The target is methylmalonyl-CoA mutase, represented by this sequence: MEKKIRILIARLGMDAHWRGSIVVAKALRDAGMEIIYGGNQNPENIVRMAIQEDVDIIGLSSLSGNHLELAPKVVKLLKKEKAGDIKVIFGGTVAPDDIPKLKKAGIVEVFGPGSSLKKIIESVERIAAGPAV

The starting design is a 65-residue minibinder: SNYITFKLPNTPAMPIPMESEGKTPAQALRDFGRSLLRAAERIPNEEDRRLMRELAEEAFETARQ

Computed backbone of the complex, before any changes:
């Protein structure tokens, strides 16, 4: 039996508005993935959940302004916990100058608000398959 | 399969059905929202229950769009 891609979907911060992230979660599940939906969480809880659920990918989102502080913290905590093989992607409104900063911090892919569901699914499949040999 | 697993900070992982086959996107989201509300009734932790209910409301709001 082929192993399904397991993804934790979480929003950084305290905002309870989850519009868009539930739609993405539905699309990824419809594409055959296993979705763990974690809601609004701090970075420590996100990492704990990701390890507990043995996920392949963490998909992060946030409102504006906190992604340069909080998303790199998730990557750092994963490394500290010897779980650096878990890949981290980010979705949301990100100033263009912030995208390279997130990638340098270890965020593998950044999706803007106009990203299609098809593009997101294809990127997740590529990231989970790992680098080409 | 036909579910999404919810993992909340103080609650064991909960598989929630999300059937999409044979439904419009709006119908699937409304059914999912109702499943989230039923699941919330089984969550003993008050904060996690509130979070699950908020997720259900997002599903209903999205279905109206």
């Amino acid at each position: 039996m082929e192993k399904k891609i397991r993804i934790l979907i979480a929003r950084l911060g305290m905002d309870a508005h989850w519009r868009g992230s539930i739609v993405v979660a539905k699309a990824l599940r419809d594409a055959g993935m296993e979705i763990i939906y974690g809601g609004n969480q701090n970075p420590e809880n996100i990492v704990r959940m990701a390890i507990q659920e043995d996920v392949d990918i963490i998909g992060l989102s946030s409102l504006s302004g906190n992604h340069l502080e909080l998303a790199p913290k998730v990557v750092k905590l994963l490394k500290k916990e010897k779980a650096g093989d878990i890949k981290v992607i980010f979705g949301g409104t990100v100033a263009p100058d912030d995208i390279p900063k997130l990638k340098k911090a270890g965020i593998v892919e950044v999706f803007g608000p106009g990203s299609s569901l098809k593009k997101i699914i294809e990127s997740v499949e590529r990231i989970a398959a790992g680098p080409a040999v | 399969s036909n579910y999404i697993t919810f993992k909340l900070p103080n609650t064991p992982a909960m598989p929630i059905p999300m059937e999409s086959e044979g439904k419009t996107p709006a119908q699937a989201l409304r059914d999912f929202g109702r499943s989230l509300l039923r699941a919330a009734e089984r969550i003993p932790n008050e904060e996690d229950r509130r979070l699950m209910r908020e997720l259900a409301e997002e599903a209903f709001e999205t279905a109206r769009q």

The site comprises a target strand (I35, I36, Y37), the loop that follows it (G38 to Q41), and helical surfaces carrying I22, K26, R29 and D30 on one hand and N45, R48, M49 and Q52 on the other. The binder pairs its first strand with the target strand through the backbones of T5 and K7. Its loop residues M18 and S20 lie by target K26, and its second helix meets target R19, I22 and Y37.

All structures and binding effects described here are calculated, and none has been measured. Each variant mutates the binder and is compared with the parent, the best design up to that point.

## Variant 1: E54R

E54R leaves predicted affinity about level and is not kept. E54, in the second helix, rests against target A16, whereas arginine finds no lasting partner. Since both reversing the charge and losing the contact cost so little, this glutamate probably contributes little.

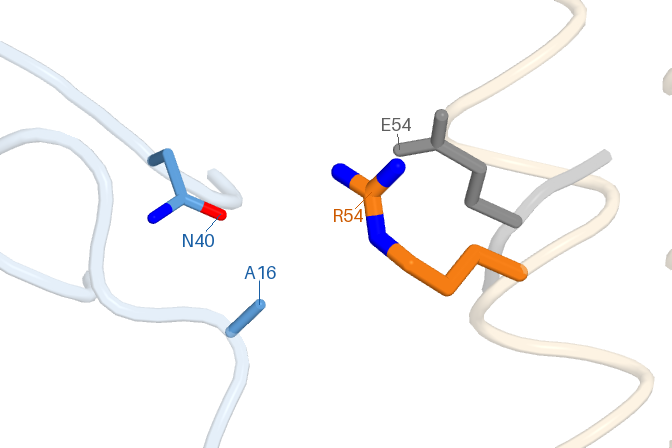
E54R near target A16 and N40, with the old side chain gray, the new one orange and target residues blue. Throughout, dashed lines are the polar contacts of just the one model drawn; a bond that most other predictions lack is treated as absent in the text.

## Variant 2: L36Y and L55I

L36Y with L55I is disfavored by the calculation. In the parent, L55 of the second helix lies against target Y37, while L36 of the first has no stable target contact. The variant cannot be placed reliably on the target. A bulky tyrosine might disturb the binder's own packing, but this pair alone cannot assign the blame.

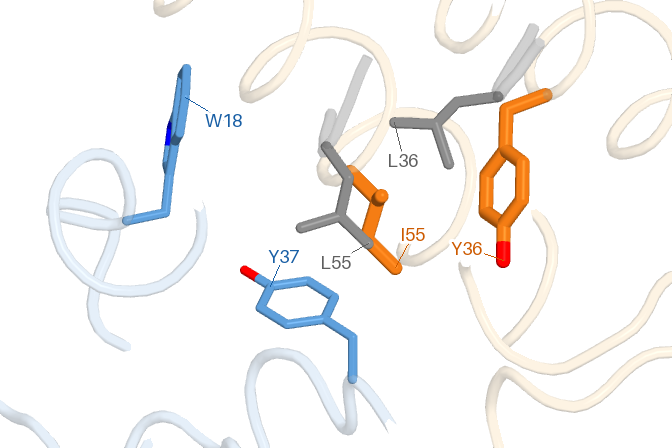
L36Y and L55I, shown with target W18 and Y37.

## Variant 3: K7H and E58M

Combining K7H and E58M gives a poorer predicted binder, with no well-defined binding mode. K7 lies across target I36 and M49 and hydrogen-bonds to target Q52, while E58 bonds to the backbone of target G20. Histidine lacks lysine's reach and methionine lacks glutamate's polar tip, so either could be responsible.

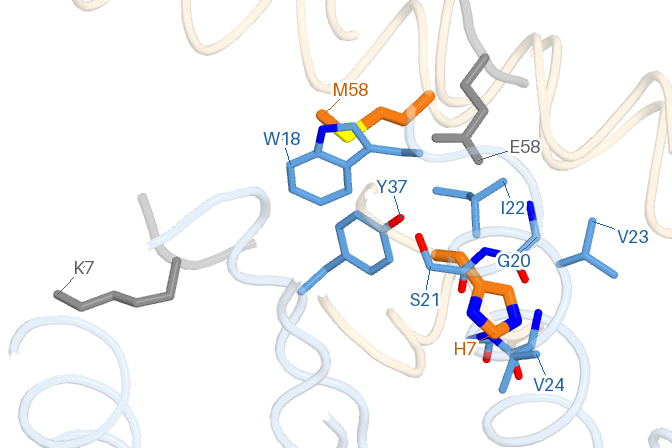
K7H and E58M overlaid on the parent's pose, with target residues including G20, I22 and Y37.

## Variant 4: I4M and F6M

With I4M and F6M, the modelled interface deteriorates. Both positions belong to the first strand, where I4 touches target A25, R29 and I35, and F6 meets target Y37. The variant's position is uncertain. Two flexible methionines may support the strand less well than a branched and an aromatic residue.

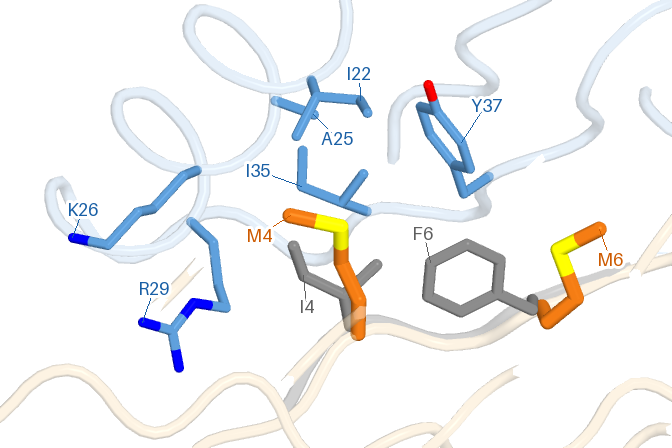
I4M and F6M beside target A25, R29, I35 and Y37.

## Variant 5: L55I

L55I alone comes out ahead in the prediction and becomes the parent. Isoleucine, like leucine, contacts target Y37, but it branches closer to the backbone. Elsewhere, binder Y3 gains a backbone hydrogen bond to target R29, and binder A28 meets target K26. The bond from E58 to target G20 and the contact of T62 with target V23 disappear.

These scattered changes suggest that the binder settles differently on the site. The result also implicates L36Y, alone or in combination, in variant 2.

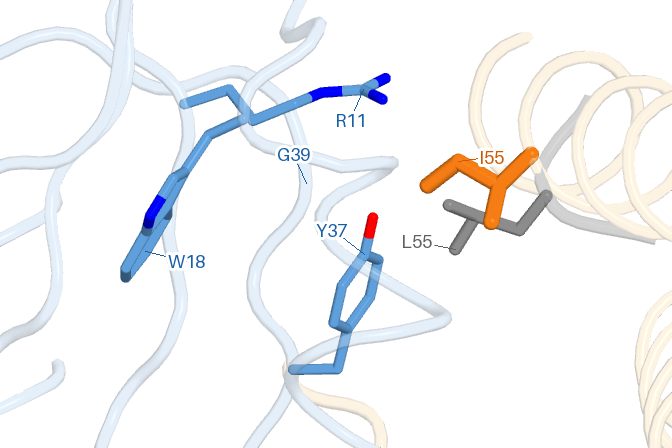
L55I among target R11, W18, Y37 and G39.

## Variant 6: P9W

Predicted affinity falls sharply with P9W. P9, in the loop after the first strand, nestles against target Q41, N45 and M49. With tryptophan, no dependable arrangement of the complex emerges. Proline is compact and restrains the backbone, and a large aromatic replacement plausibly sacrifices both fit and loop shape.

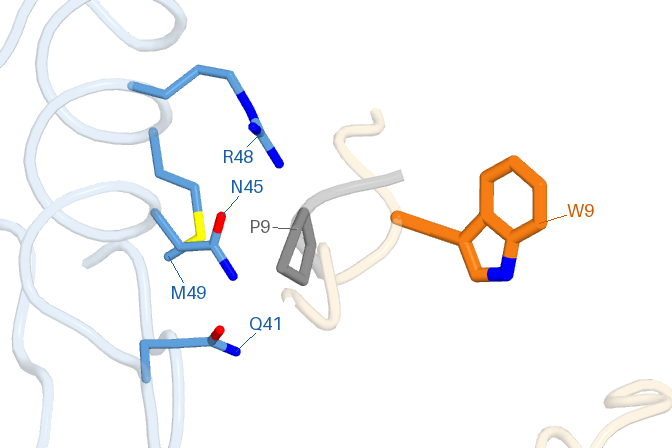
P9W overlaid on the parent's pose, near target Q41, N45, R48 and M49.

## Variant 7: T5L and I55L

T5L with I55L is strongly disfavored by the calculation, which leaves the docking unresolved. T5 forms backbone hydrogen bonds with target I35 and Y37 and leans on target I36. Leucine has the same backbone groups but less preference for strands than threonine, which may loosen the pairing. I55L also undoes the previous gain, so the cost of T5L itself is unknown.

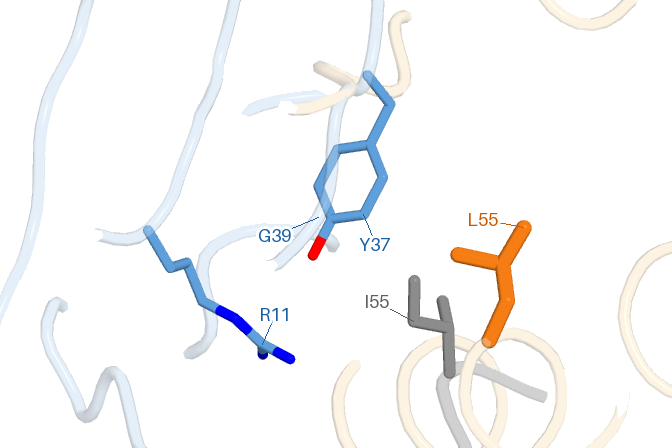
I55L overlaid on the parent's pose, near target R11, Y37 and G39.

## Variant 8: E58Q

The modelled interface improves with E58Q, which is carried forward. In the current parent, this second-helix glutamate forms a salt bridge with target R11. Glutamine retains a hydrogen bond to that arginine and adds one to the backbone of target A16. An amide can both donate and accept hydrogen bonds, which may suit this spot better than a charged carboxylate.

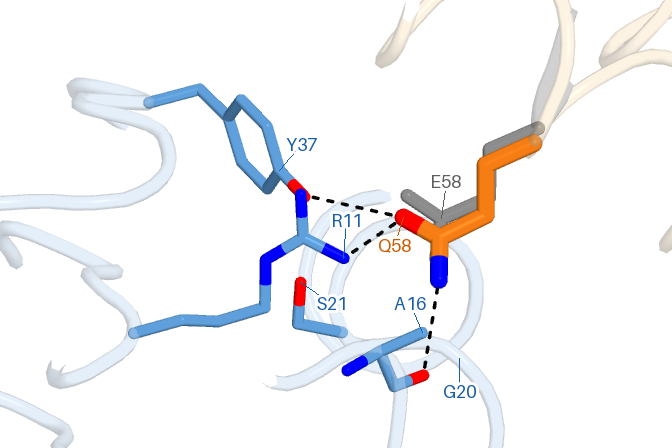
E58Q with target R11, A16, G20, S21 and Y37.

## Variant 9: F6I and S20D

F6I and S20D together make a better predicted binder, and both are kept. I6 preserves the contact with target Y37, using a side chain well suited to a strand. S20 had hydrogen-bonded to target K26, R29 and D30. Aspartate instead lies against target K26 and forms a salt bridge with it, though it also sits near the like charge of target D30.

Meanwhile, I55 gains contact with target G39, and I4 loses its packing against target A25, R29 and I35. The new charge pair may outweigh these costs, but neither mutation is tested alone.

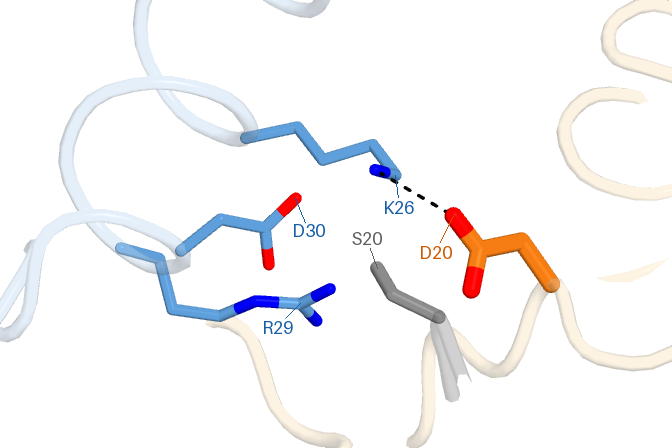
S20D beside target K26, R29 and D30.

## Variant 10: N10E and A13R

The pair N10E and A13R comes out far behind in the prediction. In the parent, these loop residues only graze target R48 and E53, respectively. The new charges look complementary to those neighbors, yet the binder has no reliable placement. The contacts do not explain the loss.

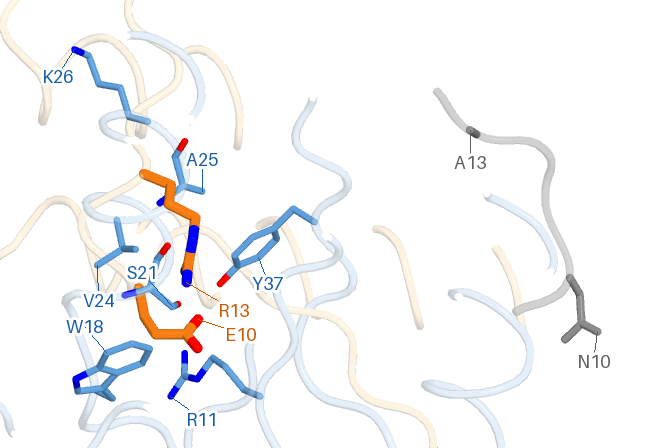
N10E and A13R overlaid on the parent's pose, with target residues including R11, W18, K26 and Y37.

## Variant 11: Y3D and N10W

Y3D with N10W yields a much poorer predicted binder, whose orientation is uncertain. Y3, in the first strand, has only marginal contact with target R29, as N10 does with target R48. The cause may lie in the binder's own shape, since aspartate is a poor strand former and tryptophan may not fit the loop.

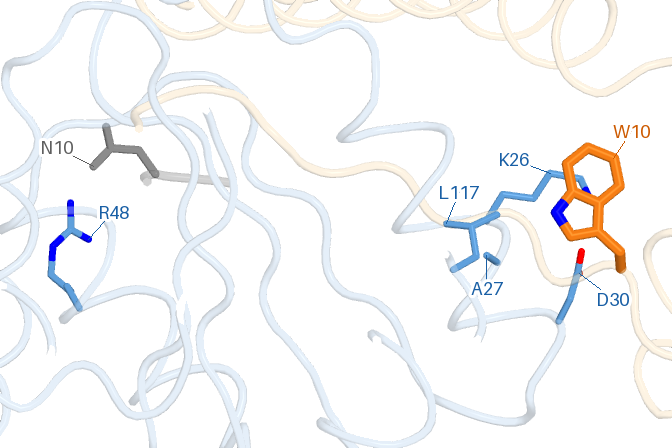
N10W overlaid on the parent's pose, with target K26, A27, D30, R48 and L117.

## Variant 12: P9R

Under P9R, the modelled interface deteriorates severely. The parent's proline touches target Q41, N45 and M49, and its backbone hydrogen-bonds to target R48. Arginine gives no convincing complex. Repulsion from target R48 could contribute, but uncharged tryptophan also fares badly, so losing proline's small, rigid ring is the simpler explanation.

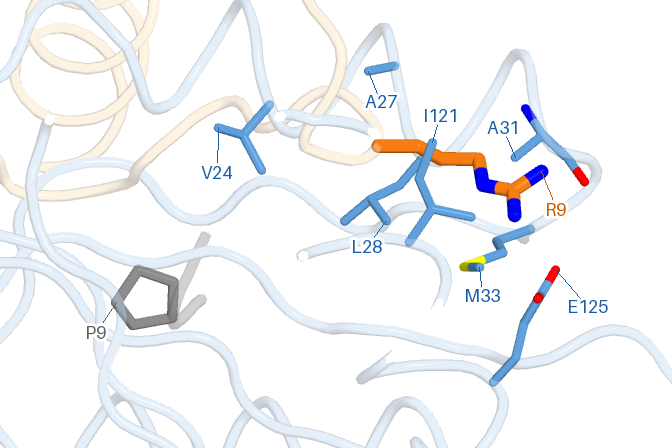
P9R overlaid on the parent's pose, with target residues including V24, L28, M33 and E125.

## Variant 13: I55V

I55V makes no appreciable difference to the prediction, and the parent keeps isoleucine. Valine, one carbon smaller, still meets target Y37 but no longer reaches target G39, so that second contact seems dispensable. Valine and isoleucine both branch at the beta carbon, unlike leucine, suggesting that shape matters more than size here.

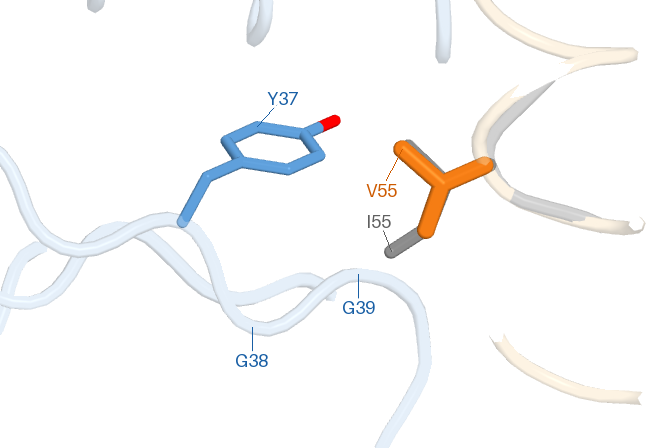
I55V next to target Y37, G38 and G39.

## Variant 14: L51K and E61Q

Predicted affinity rises with L51K and E61Q, and this variant becomes the parent. Both lie in the second helix. L51 only brushes target N40 and Q41, whereas lysine donates a hydrogen bond to the backbone of target N40, a reasonable match for a polar loop. Position 61 has no persistent target contact in either design, and binder K7 gains packing against target Q52. The lysine offers the more visible explanation, but the two effects are not separated.

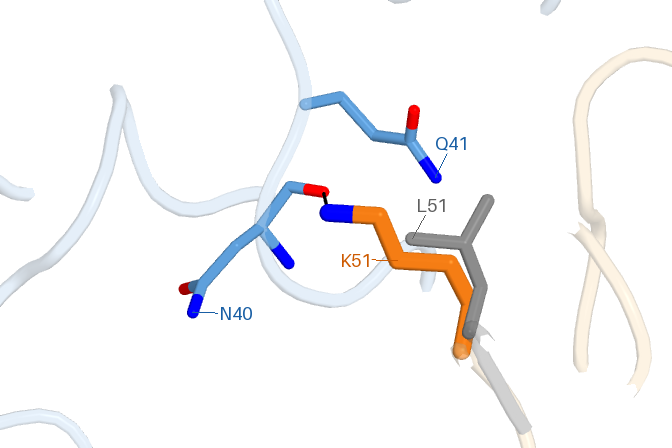
L51K beside target N40 and Q41.

## Variant 15: E57L

The calculation strongly disfavors E57L. E57, in the second helix, has no regular partner on the target, yet the leucine variant lacks a settled binding mode. Interface contacts cannot account for this. The glutamate may matter to the binder's own structure or surface charge.

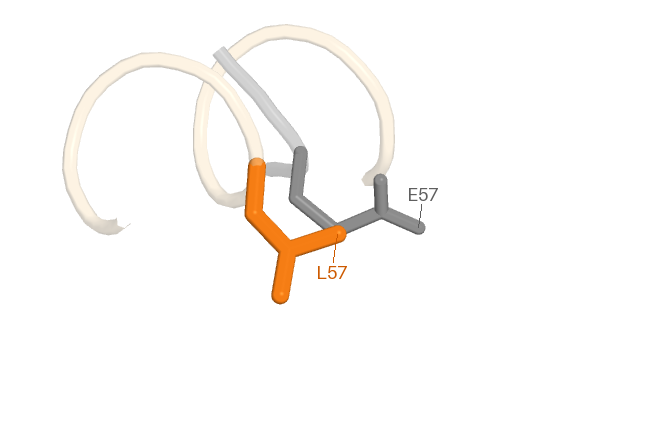
E57L overlaid on the parent's pose, with no target residue close enough to draw.

## Variant 16: I4Q and A59F

I4Q with A59F comes out far behind the parent in the prediction and cannot be positioned with confidence. By now I4 only skims target K26, R29, I35 and Y37, while A59 of the second helix just reaches target I22. Making the first polar or the second much larger could upset packing within the binder or at the interface.

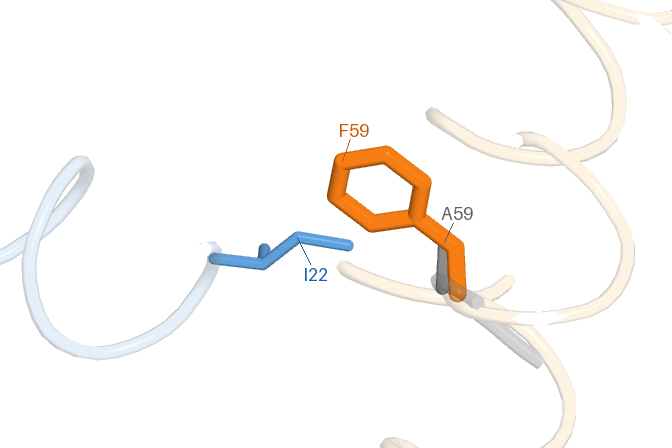
A59F overlaid on the parent's pose, near target I22.

## Variant 17: E54Y

E54Y is a poorer predicted binder. Glutamate and tyrosine both make only glancing contact with target N40, and the losses appear elsewhere: K7 no longer packs against target Q52, and Q58 loses the hydrogen bond it makes to target Y37 in this parent. Since arginine was tolerated earlier, the bulky ring may be shifting the helix where a flexible chain need not.

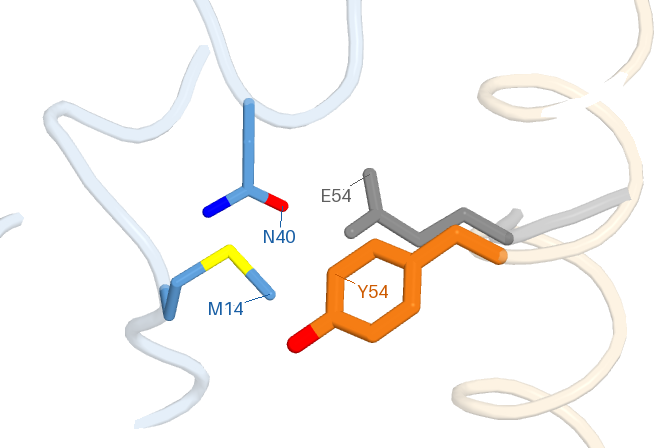
E54Y near target M14 and N40.

## Variant 18: D20R and Q65R

With D20R and Q65R, predicted affinity falls steeply, and no clear docking remains. In the parent, D20 forms salt bridges with target K26 and R29, and the terminal Q65 rests on target R19. Each mutation puts a positive charge where the target is already positive, so repulsion at either site is plausible.

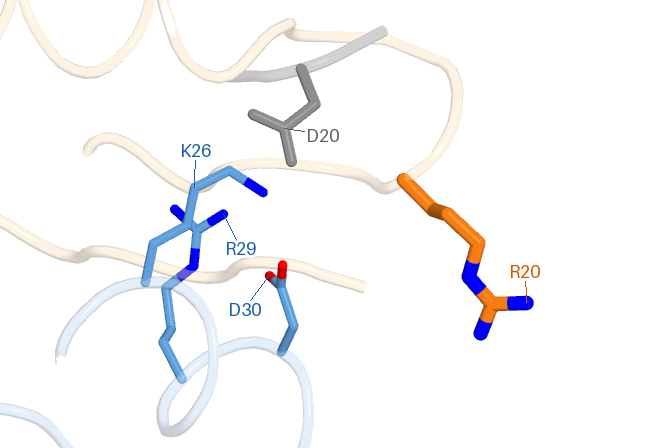
D20R overlaid on the parent's pose, beside target K26, R29 and D30.

## Variant 19: K7E

K7E is heavily disfavored by the calculation. Besides pairing its backbone with target Y37, K7 stretches across target I36, M49, Q52 and E53 and hydrogen-bonds to that glutamine. The variant has no trustworthy placement. Glutamate is shorter and brings a negative charge toward target E53, so it probably loses packing and adds repulsion.

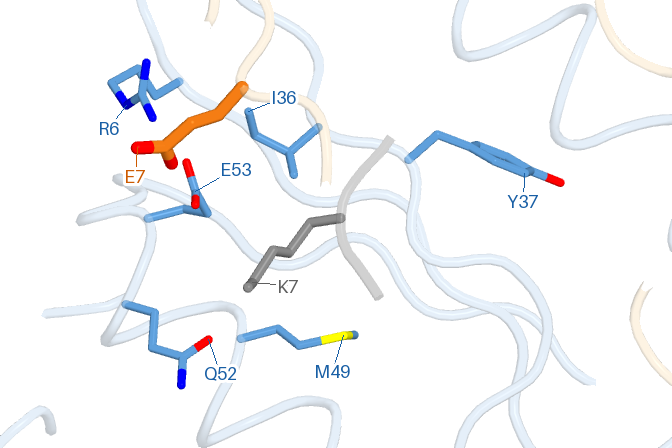
K7E overlaid on the parent's pose, with target residues including I36, M49, Q52 and E53.

## The resulting design

The best design overall is variant 14, which carries F6I, S20D, L51K, L55I, E58Q and E61Q. It is a far better predicted binder than the start, and its interface is modelled with confidence.

Its sequence is: SNYITIKLPNTPAMPIPMEDEGKTPAQALRDFGRSLLRAAERIPNEEDRRKMREIAEQAFQTARQ

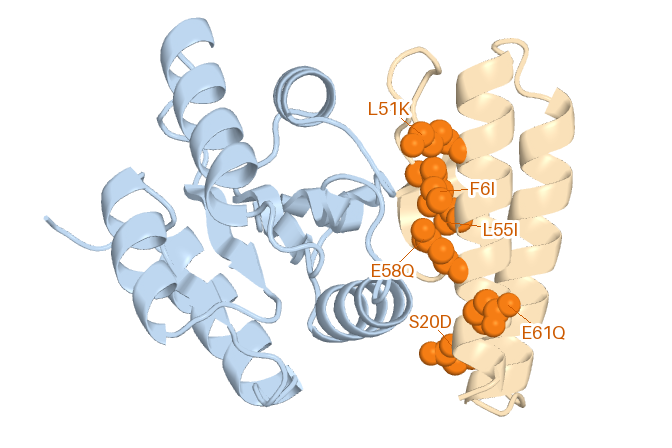
The final complex, with the target pale blue, the binder pale orange and side chains that differ from the start as orange spheres.

Against this target, the predictions favor a binder that pairs its backbone with target I35 and Y37 through positions 5 and 7. The best design uses beta-branched residues at 5 and 6, a long, positive lysine at 7 reaching toward target Q52 and E53, and a compact proline at 9. An acidic residue at 20 complements target K26 and R29. In the second helix, the predictions favor a beta-branched hydrophobic residue at 55 against target Y37 and a neutral amide at 58, with a hydrogen-bond donor at 51 facing target N40. The choices at 6, 20 and 51 are supported only by paired mutations.

The calculation disfavors large replacements for P9, a negative charge at 7, tyrosine at 54, and the pair of arginines at 20 and 65 facing basic target residues. It also penalizes several variants at positions with little or no target contact, most clearly E57L, so a residue outside the interface is not necessarily free to change.